# Design review: a minibinder for a Laroyevirus pyrophosphohydrolase

The target is a pyrophosphohydrolase from Laroyevirus, possibly a single domain of it.

Target sequence: MRFIEYQDEVVQYDADAVPAEATDRPLWQAAIGLGATTGDVLNEVLAADARGGIDDVVGEDMVRSLGATLRQVSRIASILGVSLDEVAATDMTAMRDDVG

Starting binder sequence: NPYAALATIALQFLEAFIRMLASGKAPEDLRDEIERQIENYIRIISGILDRMEAAGVGDEDLSPEDREIVASARRVRAANS

Here is the predicted structure of the unmutated complex.
């Protein structure tokens, strides 16, 4: 799946899933969601630490949480009117400009 | 210290959600969700401290900066126990 296809699917999912669209403040909602899914990732790190490593259970939960995190990033990108490809390209430029 | 690094991030998110709520500008329909995230991050901070204690990491293992972070996390856990 390409980023543009994923981003379009997230927009469509949001359009279909909410009985009323929703919130008057979609950026606030997506930002709060990003914080929530980041917390899930932190909990998975703590779970791995408690188990002495990443097992299949923690690994599956982590992938799910990363997907939910990516969904929030996609929502914010769509609100800003930018593609996920543009977001990624911006970060690639930043990484290449970073000097050690 | 990796536990102090994790606590730094969790404290930053907790503070951001508290600021959102205290600002008076948070949308009314999102206030309950913000409060849930505050409670969630308090639990994450408590979990970080629990794992740190289980690993045997004490103040003597921490830099002065990391001790301040952990002290802040401990105050959060204590205020919410």
């Amino acid at each position: 799946m390409r980023f543009i296809e994923y981003q379009d699917e997230v927009v469509q999912y949001d359009a279909d899933a909410v009985p009323a669209e929703a919130t008057d403040r979609p950026l606030w909602q997506a930002a709060i969601g990003l914080g929530a899914t980041t917390g899930d990732v932190l909990n998975e790190v703590l779970a791995a630490d408690a188990r002495g490593g990443i097992d299949d259970v923690v690994g599956e939960d982590m992938v799910r949480s990363l997907g939910a995190t990516l969904r929030q990033v996609s929502r914010i990108a769509s609100i800003l009117g930018v593609s996920l490809d543009e977001v990624a390209a911006t970060d690639m430029t930043a990484m290449r400009d970073d000097v050690g | 210290n990796p536990y102090a690094a994790l606590a730094t991030i969790a404290l930053q998110f907790l503070e951001a959600f508290i600021r959102m709520l205290a600002s008076g500008k948070a949308p009314e329909d999102l206030r309950d969700e913000i409060e849930r995230q505050i409670e969630n991050y308090i639990r994450i901070i408590s979990g970080i401290l629990d794992r740190m204690e289980a690993a045997g990491v004490g103040d003597e293992d921490l830099s002065p900066e990391d001790r301040e972070i952990v002290a802040s996390a401990r105050r959060v856990r204590a205020a919410n126990s």

All structures and binding effects described here were computed rather than measured, and they may be mistaken.

## The binder's second helix and its neighbours

Step 1 made the mutation N40F in the binder's second helix, where the asparagine only grazed target G39 and N43. Given N40F, the variant was expected to bind better than the starting design. The new ring packed against target G39, and binder I9 picked up a contact with target L42. Glycine has no side chain, so a broad ring probably covered helix surface that asparagine had left open. This variant became the current lead.

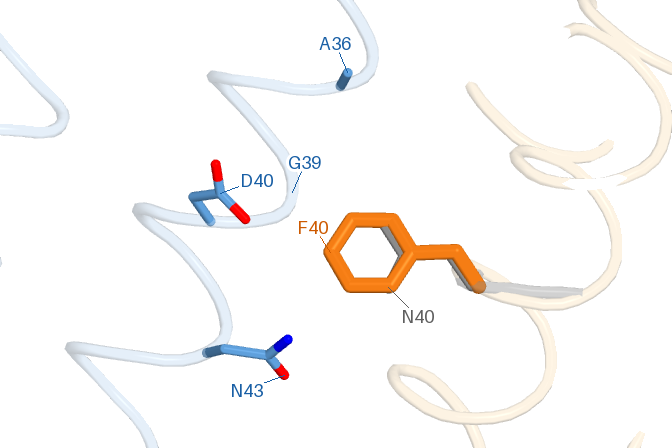
N40F is shown near target A36, G39, D40 and N43, with the old side chain gray, the new one orange and target residues blue, as in all the close-ups. The close-ups each come from a single predicted structure, whose polar contacts are dashed; only those that persist from model to model count as bonds in the text.

Step 2 combined I9T, L30F, Q37R and R51E. Binder I9 had rested on target L42, L30 on W28, Q29 and I32, and Q37 on A36. Binder R51 had lain against target L46, D49 and A50, forming a salt bridge and a backbone hydrogen bond with D49. By the model's account, the set likely weakened binding severely, and it was dropped. No reliable pose emerged. A glutamate facing D49 was a plausible source of repulsion, but the mutations were not tested separately.

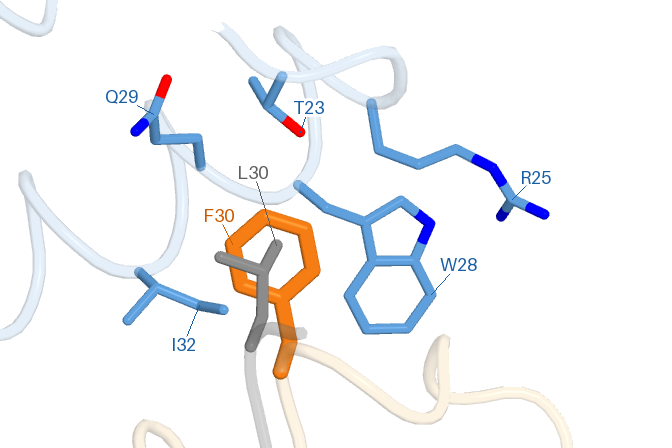
L30F is shown with target T23, R25, W28, Q29 and I32.

Step 3 tried Q37M alone, at the second-helix position lying on target A36. The binder bearing it was predicted to perform much like the current lead, and it was not adopted. Methionine kept the A36 contact, while binder I9 lost its contact with target L42. A small alanine could apparently be covered by either long side chain, whether its tip was polar or not.

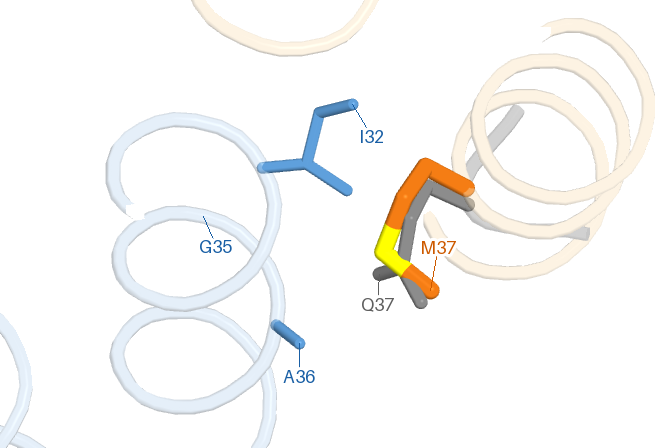
Q37M is shown with target I32, G35 and A36.

## Around the rim of the interface

Step 4 introduced M52Q, farther along the second helix, where methionine had no stable contact with the target. The computed result for binding was parity with the current lead, which stayed in place. Glutamine made no lasting contact either. Both residues suit a helix, and the swap probably left the binding face undisturbed.

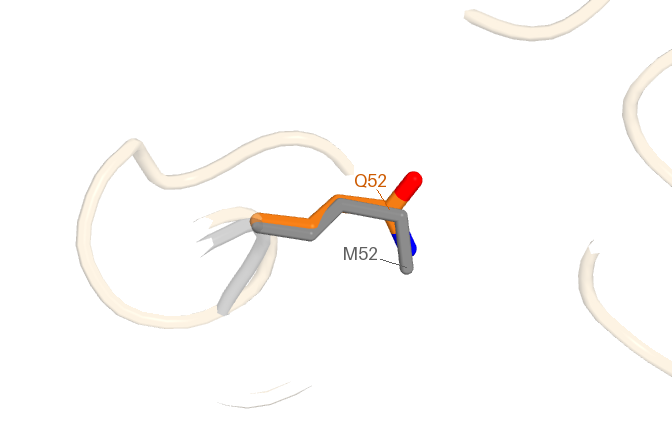
M52Q is shown with no target residue close enough to draw.

Step 5 placed S63D in a binder loop, at a serine that did not engage the target. Adding it was predicted to make little difference to binding, and it was set aside. The aspartate also stayed clear of the interface, presumably too distant for its charge to matter.

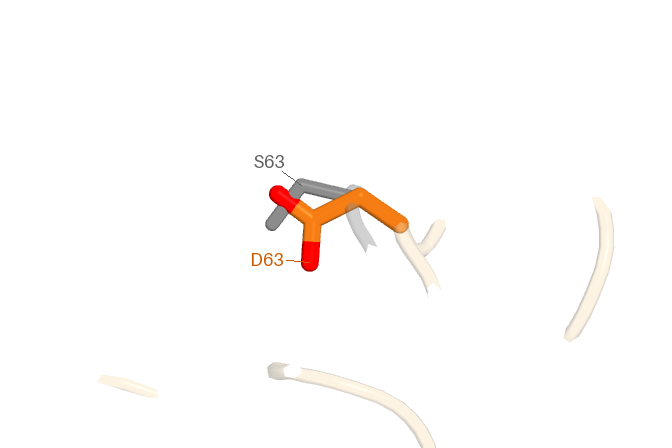
S63D is shown without target residues, as none lies near enough.

Step 6 brought together Y3H, P27A, E33Q and Q37M. In the first helix, binder Y3 had packed against target D49 and hydrogen-bonded to it. Binder P27, in the loop between the first two helices, had sat on target R25 and W28, while E33 brushed I32 and Q37 covered A36. With these mutations, the variant was expected to fall far short of the current lead, and none was kept. The model could not place it with confidence. Since Q37M had been harmless alone, suspicion fell more on the shorter side chains at 3 and 27, which might have loosened both ends of the interface.

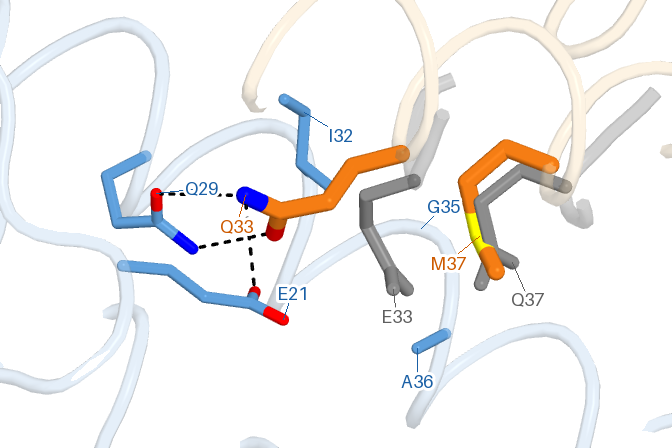
Q37M and E33Q are shown with target E21, Q29, I32, G35 and A36.

Step 7 made S46D at a second-helix position with no steady hold on the target. The model suggested that it had essentially no effect on binding, so the current lead was unchanged. Aspartate found no target partner, which probably explained why this acidic target tolerated the added negative charge.

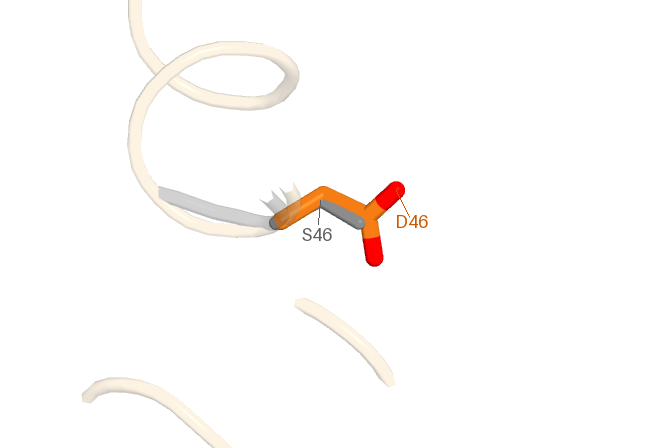
S46D is shown with no target residue within drawing range.

## The central helix contacts and their surroundings

Step 8 tested I44A. This second-helix isoleucine had nestled among target G39, L42 and N43. In the prediction, the binder bearing I44A underperformed the current lead by a wide margin and was discarded. It had no dependable pose to inspect, but cutting a branched hydrophobic side chain down to a methyl group likely left a cavity in the middle of the interface.

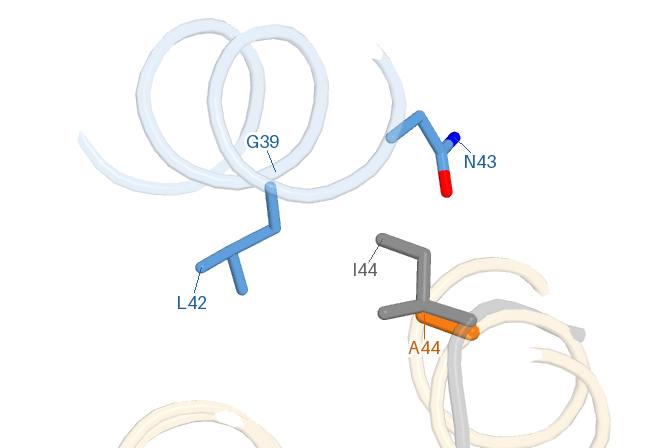
I44A is shown with target G39, L42 and N43.

Step 9 combined I18Q, K25R, Q37M and M52Q. Binder I18, in the first helix, and M52 had made no stable target contact. Binder K25, in the loop, had only skimmed target R25 and W28, and Q37 had rested on A36. Computed binding showed a gain over the current lead, and all four mutations were carried forward.

The binder's new R25 packed on target W28, M37 stayed on A36, and both glutamines remained out of contact. Binder I9 lost its contact with target L42. Arginine's flat, charged end can stack on tryptophan, which offered one possible explanation. Q37M and M52Q had each been neutral alone, but the gain could not be assigned to K25R, I18Q or any particular combination.

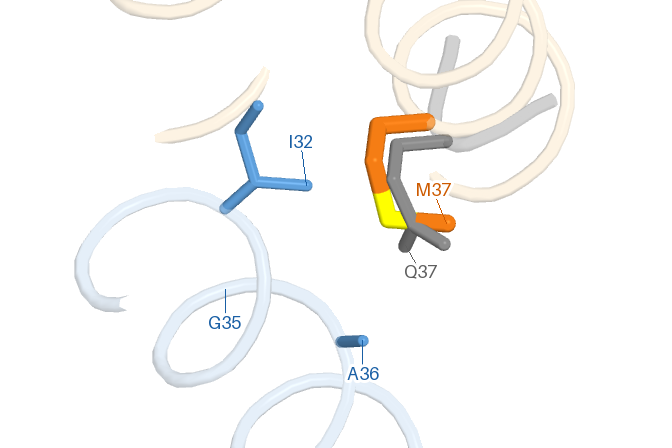
Q37M is shown beside target I32, G35 and A36.

Step 10 put L6D into the first helix, where leucine had packed on target V45. Adding it was predicted to make binding much weaker, and it was rejected. No convincing complex was obtained. Aspartate would have to shed water to sit against valine, with no compensating positive charge there, so this site likely needed a nonpolar residue.

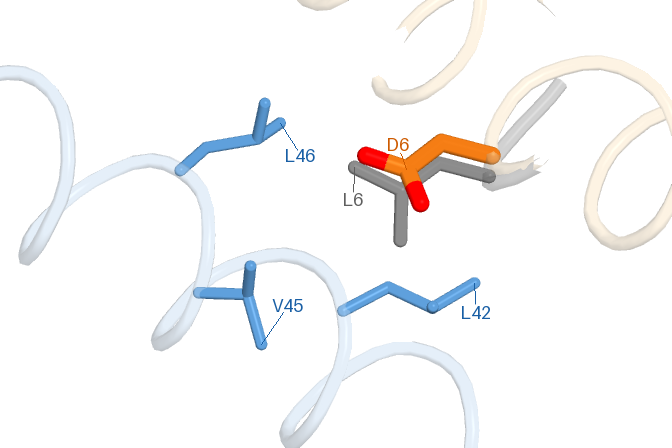
L6D is shown with target L42, V45 and L46.

Step 11 returned to the isoleucine lying among target G39, L42 and N43, with I44F. Given this mutation, the variant was expected to bind far less well than the current lead, and isoleucine stayed. The pose again became uncertain. A rigid ring was probably too bulky or the wrong shape for the space. Together with I44A, this suggested that the site required a close fit, and that hydrophobicity alone was insufficient.

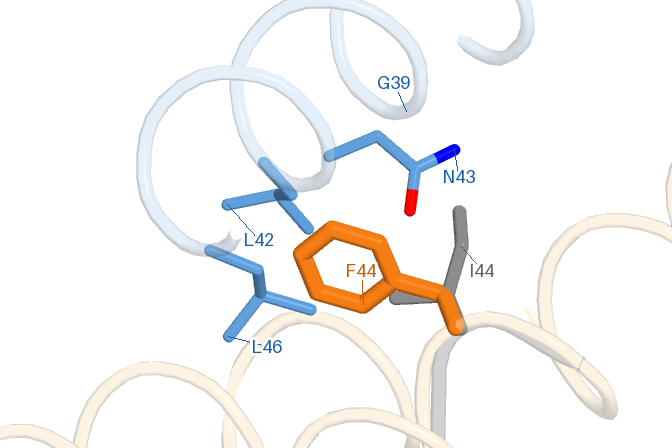
I44F is shown with target G39, L42, N43 and L46, with the variant overlaid on the earlier design's pose.

Step 12 made G47A about one helical turn farther on, where glycine lightly touched target L46. From what the model said, it likely diminished binding, though less drastically than the mutations at 44, and it was not kept. Alanine touched L46 just as lightly, so the contacts did not explain the loss. Alanine usually stabilizes a helix, but its methyl group may have crowded the nearby packing.

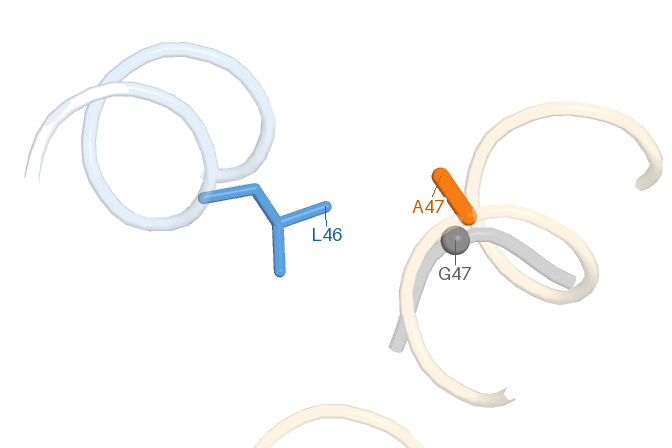
G47A is shown with target L46.

## The connecting loop and the patch around target W28 and I32

Step 13 introduced G24P in the loop between the first two helices, at a glycine with no sustained target contact. The binder bearing it was predicted to outperform the current lead and took its place. Proline did not engage the target either, and binder R25 lost its packing on target W28, so no new contact accounted for the gain. Proline restricts the backbone and may have held the loop in a favorable shape. The result also cast doubt on the importance of the arginine's contact with W28.

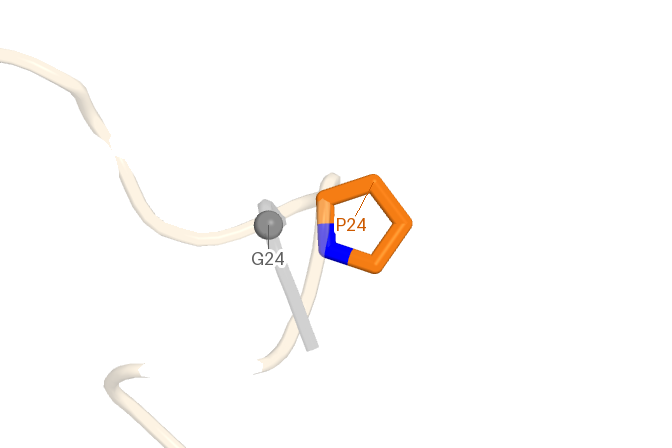
G24P is shown with no target residue near enough to appear.

Step 14 tried E33Q early in the second helix, where glutamate now packed on target I32. Predicted binding came out about level with the current lead, and glutamate was retained. Glutamine only brushed I32, and binder R51 lost its hydrogen bond to the backbone of target D49. Neither the charge at 33 nor these small contact changes seemed to count for much.

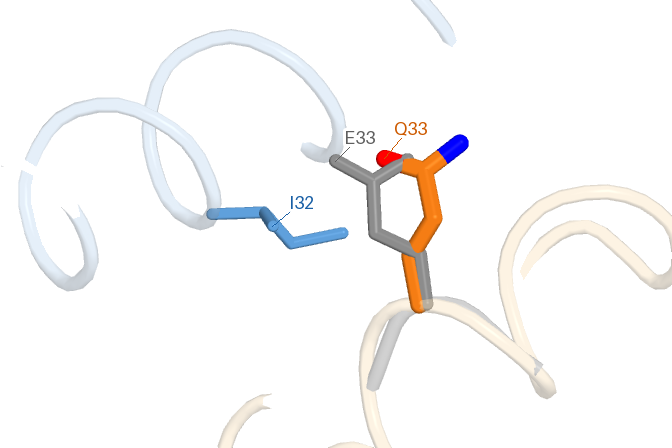
E33Q is shown with target I32.

Step 15 combined I9F, M20I, A26L and Y41E. In the current lead, binder I9 lay on target L42, and M20 and A26 both lay on W28. Binder Y41 covered target G35 and G39 and hydrogen-bonded to their backbone. Adding the set was expected to weaken binding greatly, and it was abandoned. The model found no trustworthy pose. Replacing a ring over the glycines with a carboxylate looked costly, although crowding at L42 or W28 could also have been responsible.

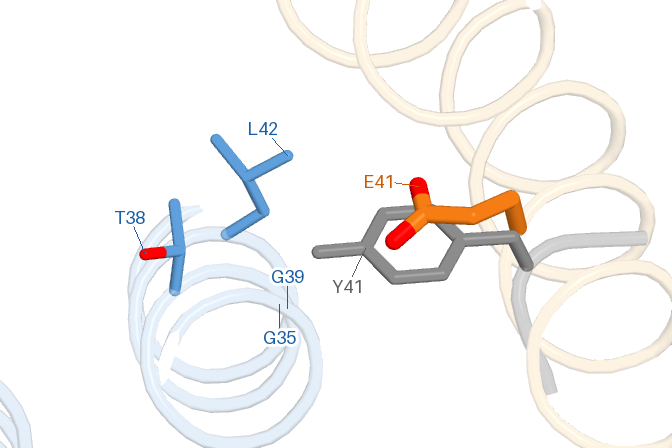
Y41E is shown with target G35, T38, G39 and L42.

Step 16 made A10I, M20H, P27V and L30M. Binder A10, in the first helix, had just reached target L42. Binder M20 had packed on target W28, P27 on R25 and W28, and L30 on R25, W28, Q29 and I32. Given these mutations, the variant was expected to trail the current lead badly, and it was not pursued. Its placement on the target was unresolved. Reshaping so much of the pocket around W28 may have spoiled the fit, but the larger residue at 10 was another candidate.

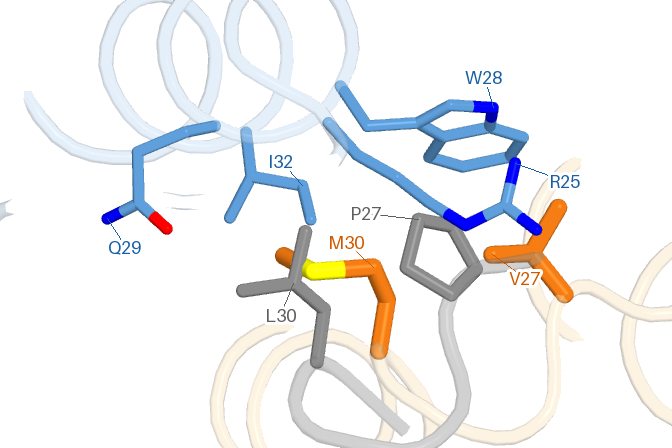
L30M and P27V are shown with target R25, W28, Q29 and I32.

## The surface around target G39 and L42

Step 17 restored the starting asparagine with F40N, replacing a ring that by now covered target A36 and G39. The model indicated that this likely reduced binding sharply, so phenylalanine remained. Asparagine held no steady contact with the target. This agreed with step 1 in a different sequence background and strengthened the inference that covering this shallow surface mattered.

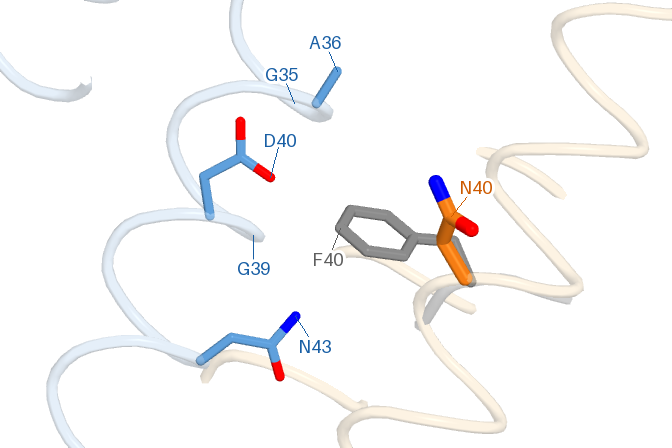
F40N is shown with target G35, A36, G39, D40 and N43.

Step 18 tested A10K at the first-helix alanine on the fringe of target L42. The binder bearing it was predicted to perform far below the current lead and was dropped. No well-defined pose remained. A long, charged side chain probably could not be accommodated so close to the hydrophobic center. Alanine's faint contact had evidently been a poor guide to how freely the position could change.

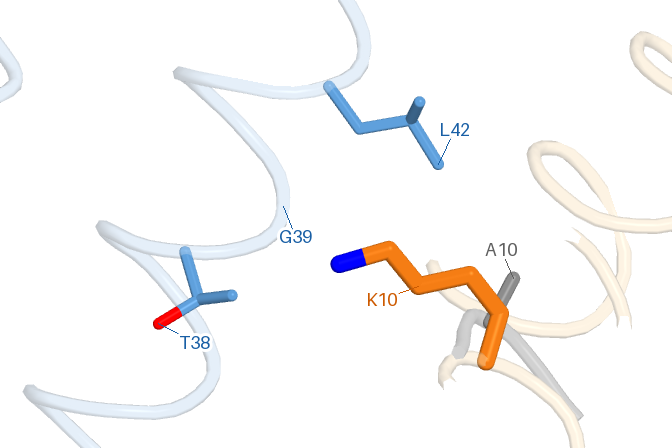
A10K is shown with target T38, G39 and L42.

Step 19 combined M37Q, F40Y, Y41H and S46P, all in the second helix. Binder M37 had covered target A36, F40 had covered A36 and G39, and Y41 had packed on and hydrogen-bonded to G35 and G39. Binder S46 had been out of contact. Computed binding showed a large loss relative to the current lead, and the set was rejected.

Binder Q37 still lay on target A36. Binder Y40 kept the G39 contact and gained hydrogen bonds to target D40 and N43, but no longer packed on A36. Binder H41 retained only the hydrogen bond to G35, P46 made no contact, and E33 lost its packing on I32. Poorer coverage of the glycines and a helix distorted by proline were both plausible causes. Whatever the new hydrogen bonds contributed, they did not make up the loss.

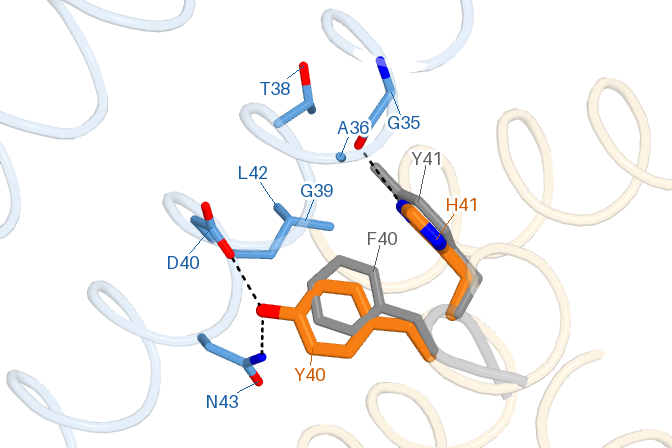
F40Y and Y41H are shown with target G35, A36, T38, G39, D40, L42 and N43.

## The resulting design and the target's preferences

The best design was the lead from step 13, carrying I18Q, G24P, K25R, Q37M, N40F and M52Q. It was predicted to bind far better than the starting design, with a confidently modelled interface.

Final binder sequence: NPYAALATIALQFLEAFQRMLASPRAPEDLRDEIERMIEFYIRIISGILDRQEAAGVGDEDLSPEDREIVASARRVRAANS

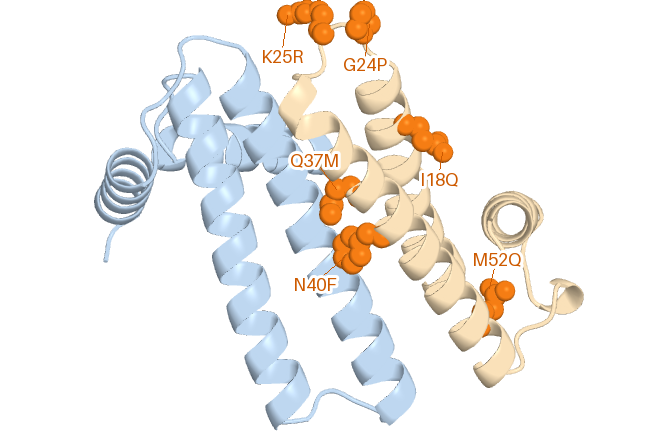
The whole final complex is shown with the target pale blue, the binder pale orange and the side chains that differ from the start as orange spheres.

The predictions favored aromatic coverage of the shallow target surface at G35, A36 and G39, supplied by binder F13, F17, F40 and Y41. Of these, only F40 was tested in isolation. Along target L42, V45 and L46, they favored well-fitted aliphatic residues, with direct evidence for binder L6 and I44, while I9 and I48 completed the modelled packing. Small residues were preferred at binder positions 10 and 47.

At one end, binder M20, A26, P27, L30 and I34 formed a hydrophobic cradle for target W28, with proline favored at nearby position 24. Binder R25 and D29 made modelled salt bridges to target D24 and R25, respectively. At the other end, binder Y3 and R51 gave target D49 a hydrogen-bonding partner and a positive charge. These end contacts looked worth preserving, though their individual contributions were not established.

Binder positions 33, 37, 46, 52 and 63 tolerated the single substitutions tried. The predictions argued against charges at 6 or 10, shrinking I44 or making it aromatic, adding a methyl group at 47, and giving up the ring at 40.